Our target was the protein TusB, from Enterobacterales.

Target sequence: MLHTLRHSPFQCDFSALLRMLGPDDDLLMLEDGVIAALSATESLRALQASGAALFALGDDLVARGLSRYIPVEIRLVDYNGFVALAVKNPQQMVW

Starting minibinder sequence: SAIEREVRRRLERARREVEEAAKKVSASDASYFRDSLDILEMLFDIVVNSDYSPEEKRYIYASLIIQIENFQKTIRKLVAAAQ

The predicted pose of the binder on its target:
Amino acid sequence: MLHTLRHSPFQCDFSALLRMLGPDDDLLMLEDGVIAALSATESLRALQASGAALFALGDDLVARGLSRYIPVEIRLVDYNGFVALAVKNPQQMVW
Amino acid sequence: SAIEREVRRRLERARREVEEAAKKVSASDASYFRDSLDILEMLFDIVVNSDYSPEEKRYIYASLIIQIENFQKTIRKLVAAAQ
């Protein structure tokens, strides 16, 4: 399943997202959701522990000046990468 | 293209259905419906403006139609449960 996180972990039900994420899921962080991927945060550690594949939209990181604060383990995608994730996953959930 | 116009038409209908459903469900469910449709609209806009070949676009548009249909089924189930 593709999970799309649009909101900061402080402004959505992040605990519910963490309970649903598993190793067969893809998580794409975009817009304010890219805050969840910041290095040395509890949100990042929790996401890494889920076993899900973690992606962030590079343009949203650049727009927020956050690119240098994202760990190398987060896979950066462009808009075409976003489309590819959506086509790969027939089921989506938005946060 | 014809399939591109069909996706656009389906998104427009889905937006009207979301706004009618939002009157009948919780604020939380209404927000979920709007956020979900925003993502589908964003994906469509990306593909319209992309360098994908016409054949690749047709494949992606077919996938988006299925996703829009599944989303509308979810809306209808949640509206029915709220009544």
């Amino acid at each position: 399943m593709l999970h799309t996180l649009r909101h900061s972990p402080f402004q959505c039900d992040f605990s519910a997202l963490l309970r649903m994420l598993g190793p067969d899921d893809d998580l794409l962080m975009l817009e304010d959701g890219v805050i969840a991927a910041l290095s040395a945060t509890e949100s990042l550690r929790a996401l890494q522990a889920s076993g899900a594949a973690l992606f962030a939209l590079g343009d949203d990181l650049v727009a927020r000046g956050l690119s240098r604060y994202i760990p190398v383990e987060i896979r950066l995608v462009d808009y075409n990468g976003f489309v590819a994730l959506a086509v790969k996953n027939p089921q989506q959930m938005v946060w | 293209s014809a399939i591109e116009r069909e996706v656009r038409r389906r998104l427009e209908r889905a937006r009207r259905e979301v706004e009618e459903a939002a009157k009948k469900v919780s604020a939380s469910d209404a927000s979920y419906f709007r956020d979900s449709l925003d993502i589908l609209e964003m994906l469509f806009d990306i593909v319209v403006n992309s360098d994908y070949s016409p054949e690749e676009k047709r494949y992606i548009y077919a996938s988006l139609i299925i996703q829009i249909e599944n989303f509308q089924k979810t809306i209808r189930k949640l509206v029915a449960a709220a009544q």

Every structure and outcome here was computed, and none was confirmed by experiment.

## Mutant 1: Y32->Q/I60->V

We began with a pair of mutations. In the binder's second helix, Y32 only grazed the target's Q92, M93 and V94, while I60, in the third helix, rested against the target's V83 and V87.

Predicted binding was about the same, so the starting design remained the running best. Q32 hydrogen-bonded to the backbone of V94, and the smaller V60 still reached both valines, which may explain why little changed.

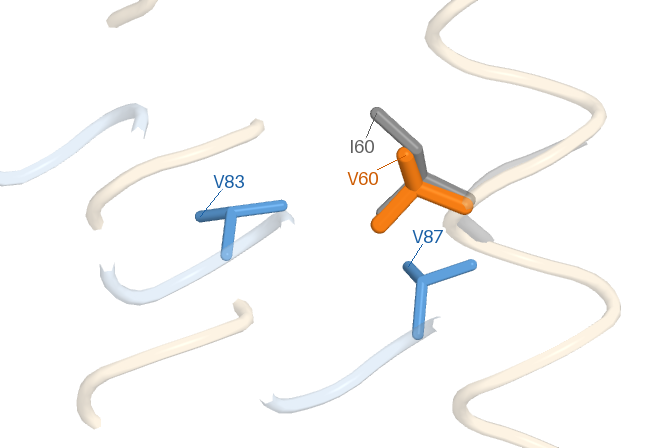
I60->V beside the target's V83 and V87, with the old side chain in gray, the new one in orange and target residues in blue. Only one of the repeated predictions is pictured each time, with dashes for its possible hydrogen bonds; a bond that most other predictions lack is treated as absent in the text.

## Mutant 2: I46->M

The binder's I46, in helix 2, sat against a hydrophobic patch formed by the target's Y79, F82 and V83.

With methionine there, we had a far poorer predicted binder, one that could not be placed reliably on the target. Both residues are nonpolar, so the likely issue was shape: a long, flexible chain may stand in badly for a compact, branched one.

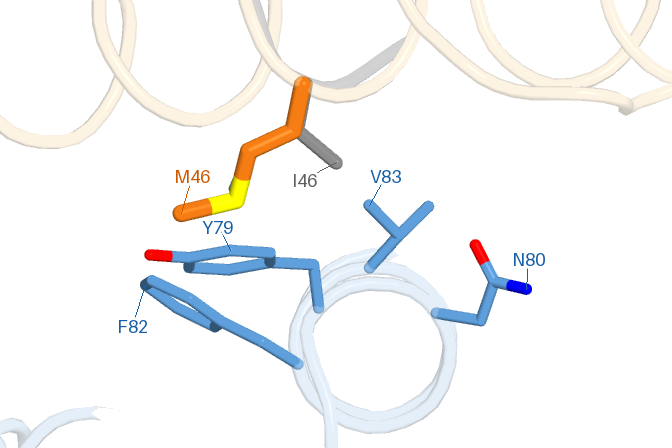
I46->M with the target's Y79, N80, F82 and V83.

## Mutant 3: Q67->H

Over in helix 3, the binder's Q67 made hydrogen bonds to the target's Q92 and to the backbone of its A86.

Histidine gave a better predicted binder, which became the running best. H67 hydrogen-bonded to the target backbone at A86 and N89 and lay against A86 and P90. Its ring probably suited this spot, where a target helix gives way to a loop, by offering polar atoms and a flat packing surface together.

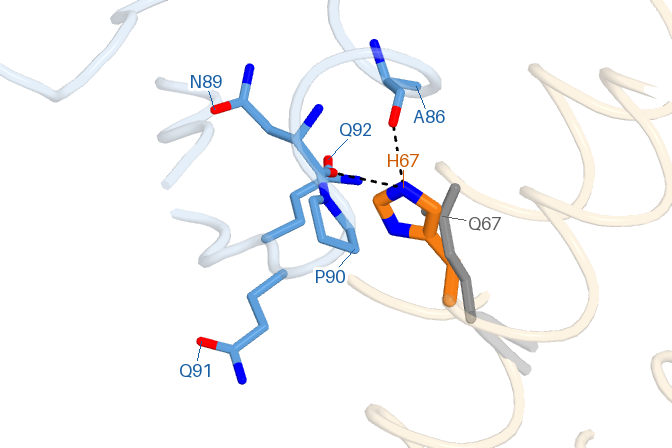
Q67->H among the target's A86, N89, P90, Q91 and Q92.

## Mutant 4: D35->R/N70->L

Now to two polar positions. D35, in binder helix 2, formed a salt bridge with the target's R6 and hydrogen bonds with R6 and H7. N70, in helix 3, bonded to the backbone of the target's P90 and leaned on Q91.

This was a much poorer predicted binder, with no dependable placement. An arginine facing R6 would plausibly turn attraction into repulsion, and leucine's side chain cannot hydrogen-bond, but we could not separate the two effects.

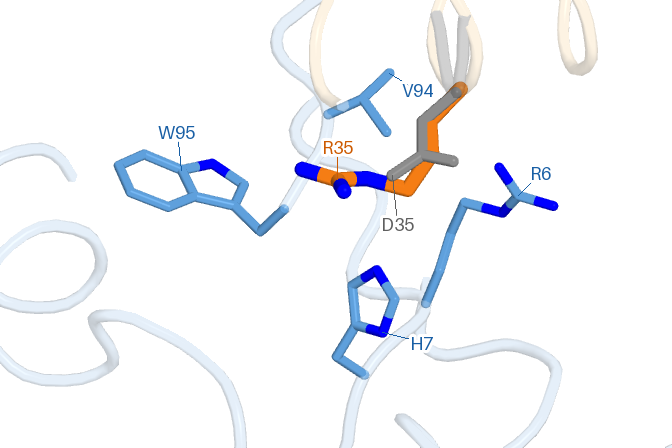
D35->R, laid onto the earlier design's pose, near the target's R6, H7, V94 and W95.

## Mutant 5: L43->I

L43, in binder helix 2, nestled against the target's F82, V83 and A86. Swapping it for its isomer produced a poorer predicted binder.

Of those partners, I43 kept only F82. Isoleucine branches closer to the backbone, and that apparently put its bulk out of reach of the rest of the patch.

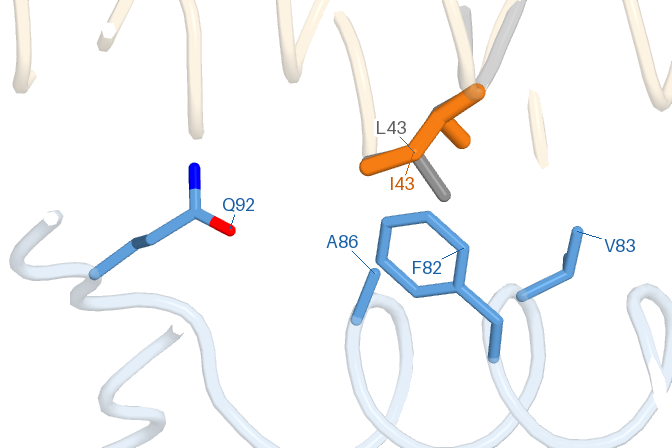
L43->I with the target's F82, V83, A86 and Q92.

## Mutant 6: R34->Y/T74->Q

Neither R34 in binder helix 2 nor T74 in helix 3 had any consistent contact with the target.

The mutant was a better predicted binder, and both mutations joined H67 in the running best. Y34 still had no regular partner, and Q74 merely brushed the target's Q91 and Q92. Those contacts did little to explain the gain.

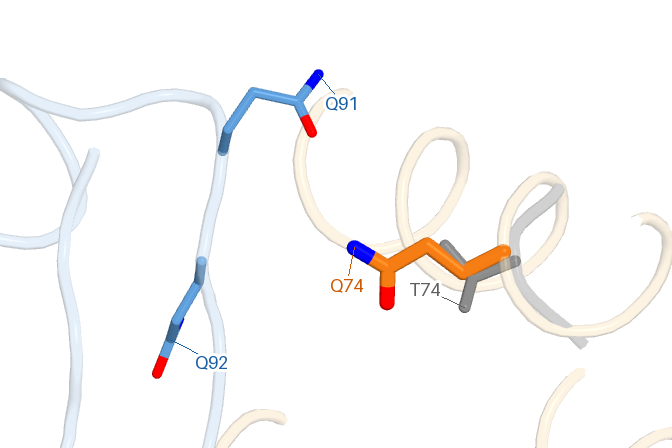
T74->Q near the target's Q91 and Q92.

## Mutant 7: Y32->R/I60->L

In the running best, the binder's Y32 lay on the target's M93 and V94, and I60 on its V83 and V87.

Together these mutations made a poorer predicted binder. R32 only skimmed the target's V94 and W95, and L60 kept V83 but lost V87. The binder's S63 also lost V87, and D35 and N70 each gave up some hydrogen bonding. Looser packing at either mutated site could have been responsible.

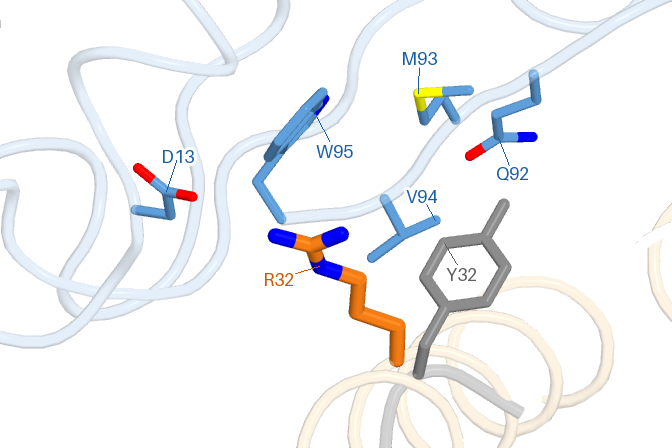
Y32->R with the target's D13, Q92, M93, V94 and W95.

## Mutant 8: Y32->D/M42->E

Here two residues in binder helix 2 became acids: Y32, which covered the target's M93 and V94, and M42, which touched its L30 and F82.

The result was a far poorer predicted binder whose position on the target was uncertain. Both sites faced nonpolar side chains, so the cost of pulling a charge out of water was a likely cause.

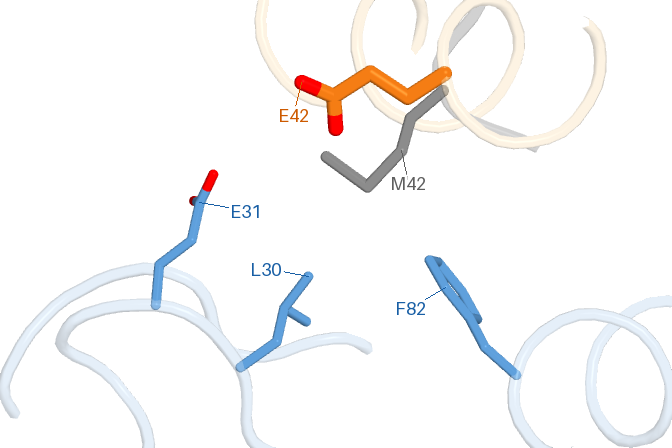
M42->E, superimposed on the earlier design's pose, beside the target's L30, E31 and F82.

## Mutant 9: D38->I/I46->V

Along the same binder helix, D38 formed a salt bridge with the target's R6, and I46 met its Y79, F82 and V83.

Changing both left us with a much poorer predicted binder. I38 made no lasting contact, and V46 fell short of F82. The binder's D35 also lost hydrogen bonds to R6 and H7, and L43 slipped off the target's A86. The pair seemed to weaken the polar and hydrophobic regions at once.

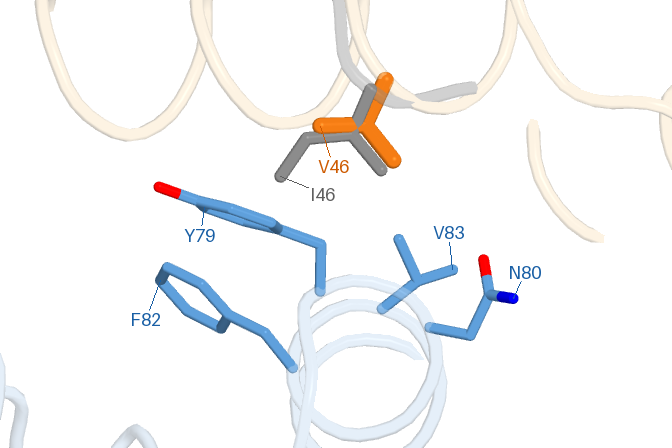
I46->V with the target's Y79, N80, F82 and V83.

## Mutant 10: I39->E

The binder's I39, also in helix 2, was tucked among the target's R6, F82 and V94.

Glutamate made this a far poorer predicted binder, and no trustworthy arrangement of the complex emerged. You might have expected an acid to pair with R6, but burying its charge beside F82 and V94 probably outweighed any such benefit.

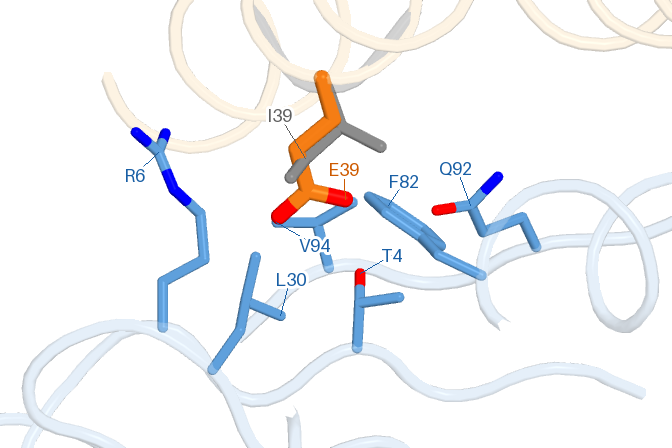
I39->E, laid onto the earlier design's pose, among the target's T4, R6, L30, F82, Q92 and V94.

## Mutant 11: L43->I/S63->T

This mutant revisited the binder's L43, which touched the target's F82, V83 and A86, and added a methyl group to S63, which sat in helix 3 against the target's V87.

It was a far poorer predicted binder. I43 again held only F82, while T63 stayed on V87. The binder's H67 gained a backbone hydrogen bond to the target's P90 but stopped packing against A86, and Y52 and N70 lost contacts too. Given mutant 5, I43 probably explained part of the drop, and the bulkier T63 may have added to it.

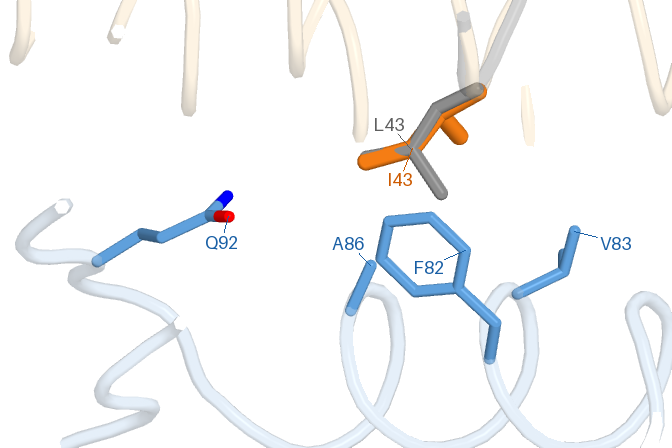
L43->I in this double mutant, with the target's F82, V83, A86 and Q92.

## Mutant 12: D35->M/N70->Y

Recall that the binder's D35 engaged the target's R6 and H7. N70 by now hydrogen-bonded to the target's Q91 as well as its P90 backbone.

These larger residues gave a much poorer predicted binder, with no convincing bound position. Methionine is neutral, so simply losing the acid might have been costly even without repulsion. However, D35 and N70 had once more changed together.

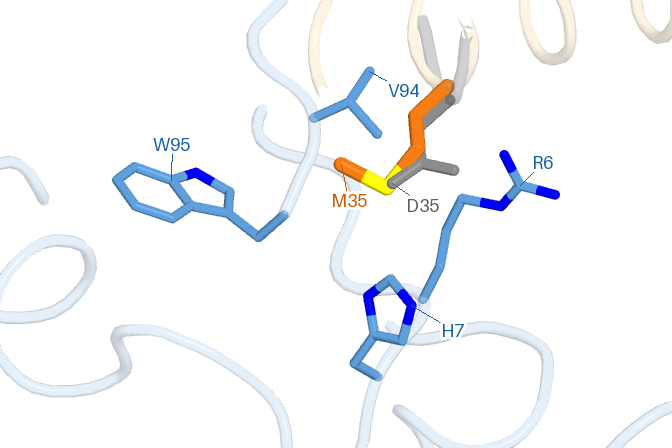
D35->M near the target's R6, H7, V94 and W95.

## Mutant 13: L43->M

What about an unbranched side chain in place of the binder's L43, against the target's F82, V83 and A86?

That gave a poorer predicted binder. M43 reached F82 and A86 but missed V83, and the binder's Y32 came off the target's M93. Isoleucine and methionine had both lost V83, suggesting that leucine's particular shape mattered here.

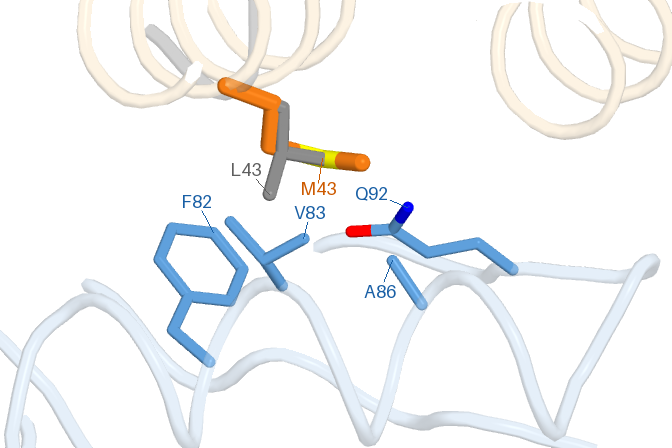
L43->M beside the target's F82, V83, A86 and Q92.

## Mutant 14: Y59->I/S63->A

Y59 and S63, a turn apart on binder helix 3, both touched the target's V87.

Shrinking them yielded a better predicted binder, and both mutations entered the running best. A63 stayed against V87, whereas I59 had no persistent contact. Elsewhere, the binder's Y32 lost the target's M93, and I46 lost F82. Alanine favors helices and suits a nonpolar neighbor, which may have helped, but the contacts alone did not account for the gain.

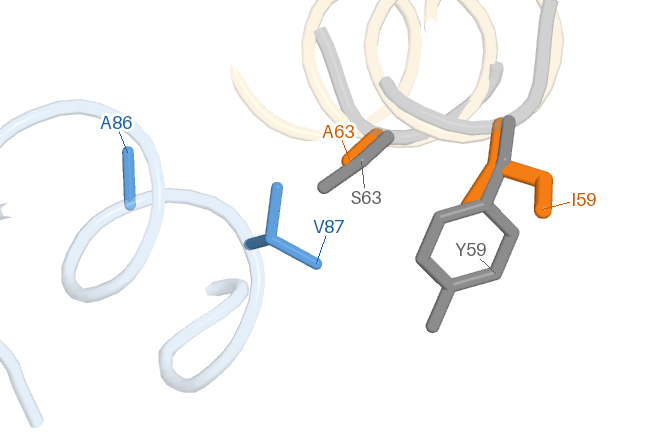
Y59->I/S63->A with the target's A86 and V87.

## Mutant 15: I59->Y/F71->L

Next, tyrosine returned to position 59, and F71, farther along binder helix 3, became leucine. Neither I59 nor F71 had been in steady touch with the target.

We got a poorer predicted binder. Y59 regained the target's V87 and L71 stayed out of the interface, while hydrogen bonds to the target's H7, Q91 and Q92 disappeared. Either mutation might have shifted how the helices sat, so restoring a contact was no guarantee of improvement.

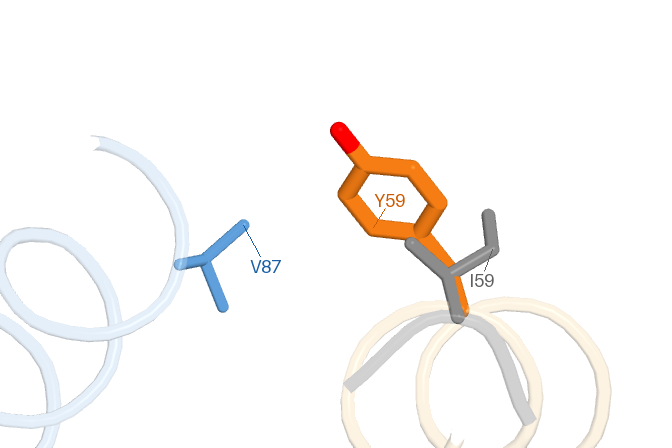
I59->Y next to the target's V87.

## Mutant 16: E55->A/A80->R

The binder's E55 and A80 lay toward opposite ends of helix 3, neither with a regular target partner.

Predicted binding was essentially unchanged, and the running best stood. A55 and R80 also stayed out of the interface, which was presumably why the shift in charge mattered so little.

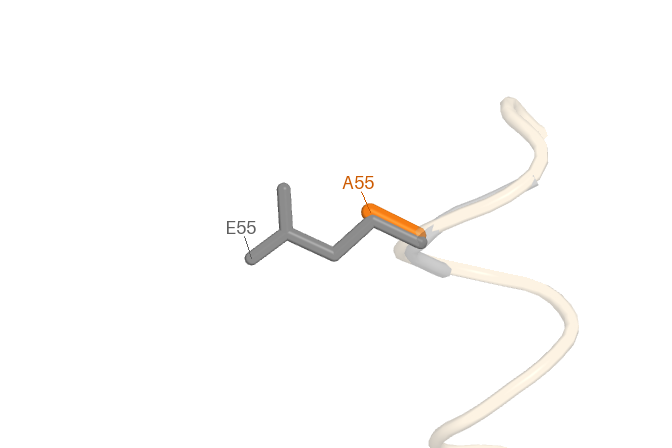
E55->A, with no target residue close enough to draw.

## Mutant 17: A27->G/E55->A

Here E55->A came with a glycine in place of A27, in binder helix 2. Neither original residue consistently touched the target.

This was neither a better nor a poorer predicted binder to any clear degree, and it was not kept. The new residues found no stable contacts, and the glycine's flexibility appeared to be tolerated.

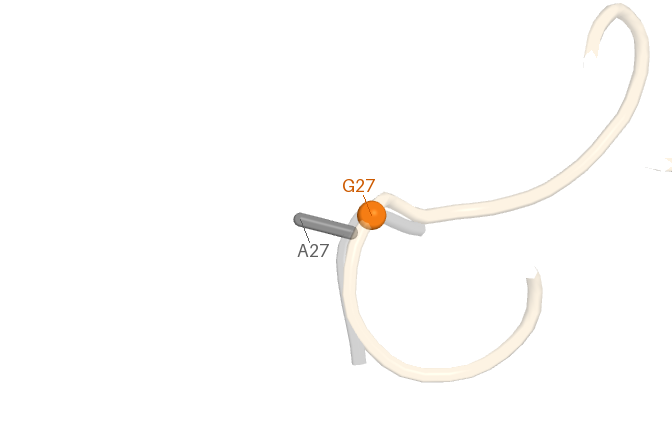
A27->G, with no target residue near enough to be shown.

## What the predictions favored

The overall best was mutant 14, carrying R34->Y/Y59->I/S63->A/Q67->H/T74->Q. It was a far better predicted binder than the starting design, with a confidently modelled interface.

Final sequence: SAIEREVRRRLERARREVEEAAKKVSASDASYFYDSLDILEMLFDIVVNSDYSPEEKRIIYAALIIHIENFQKQIRKLVAAAQ

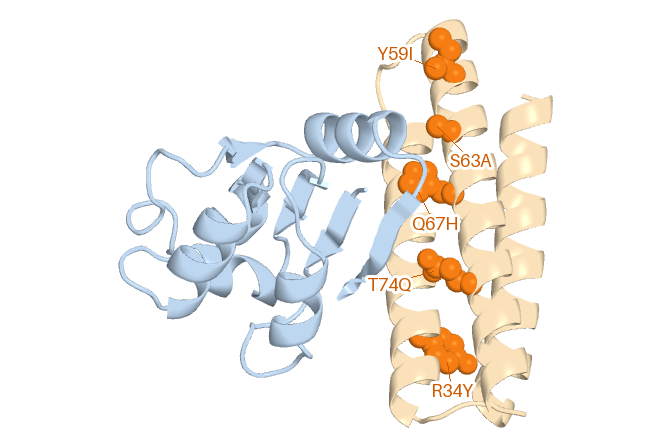
The whole final complex, with the target in pale blue, the binder in pale orange and side chains that differ from the start as orange spheres.

So what did this target want? First, the predictions favored closely fitted nonpolar side chains over the target's Y79, F82, V83, A86, V87 and V94. The binder's I39, M42, L43, I46 and V47 supplied them from helix 2, and I60 and A63 from helix 3. Around them, the binder's Y32 and S36 lay on V94, while Y52 covered V83 and hydrogen-bonded to the target's N80.

Second, they favored polar partners for the target's loops. The binder's acids D35 and D38 paired with the target's R6, and D35 also reached H7. The binder's H67 and N70 hydrogen-bonded along the target's stretch from A86 to Q92, and that histidine was the only gain traced to a single mutation.

Finally, the predictions argued against an acid at binder position 39 and against even conservative swaps in the hydrophobic center, namely isoleucine or methionine at 43 and methionine at 46. Less directly, because the evidence came from paired mutations, they disfavored charges at 32 and 42 and the loss of D35, D38 or N70.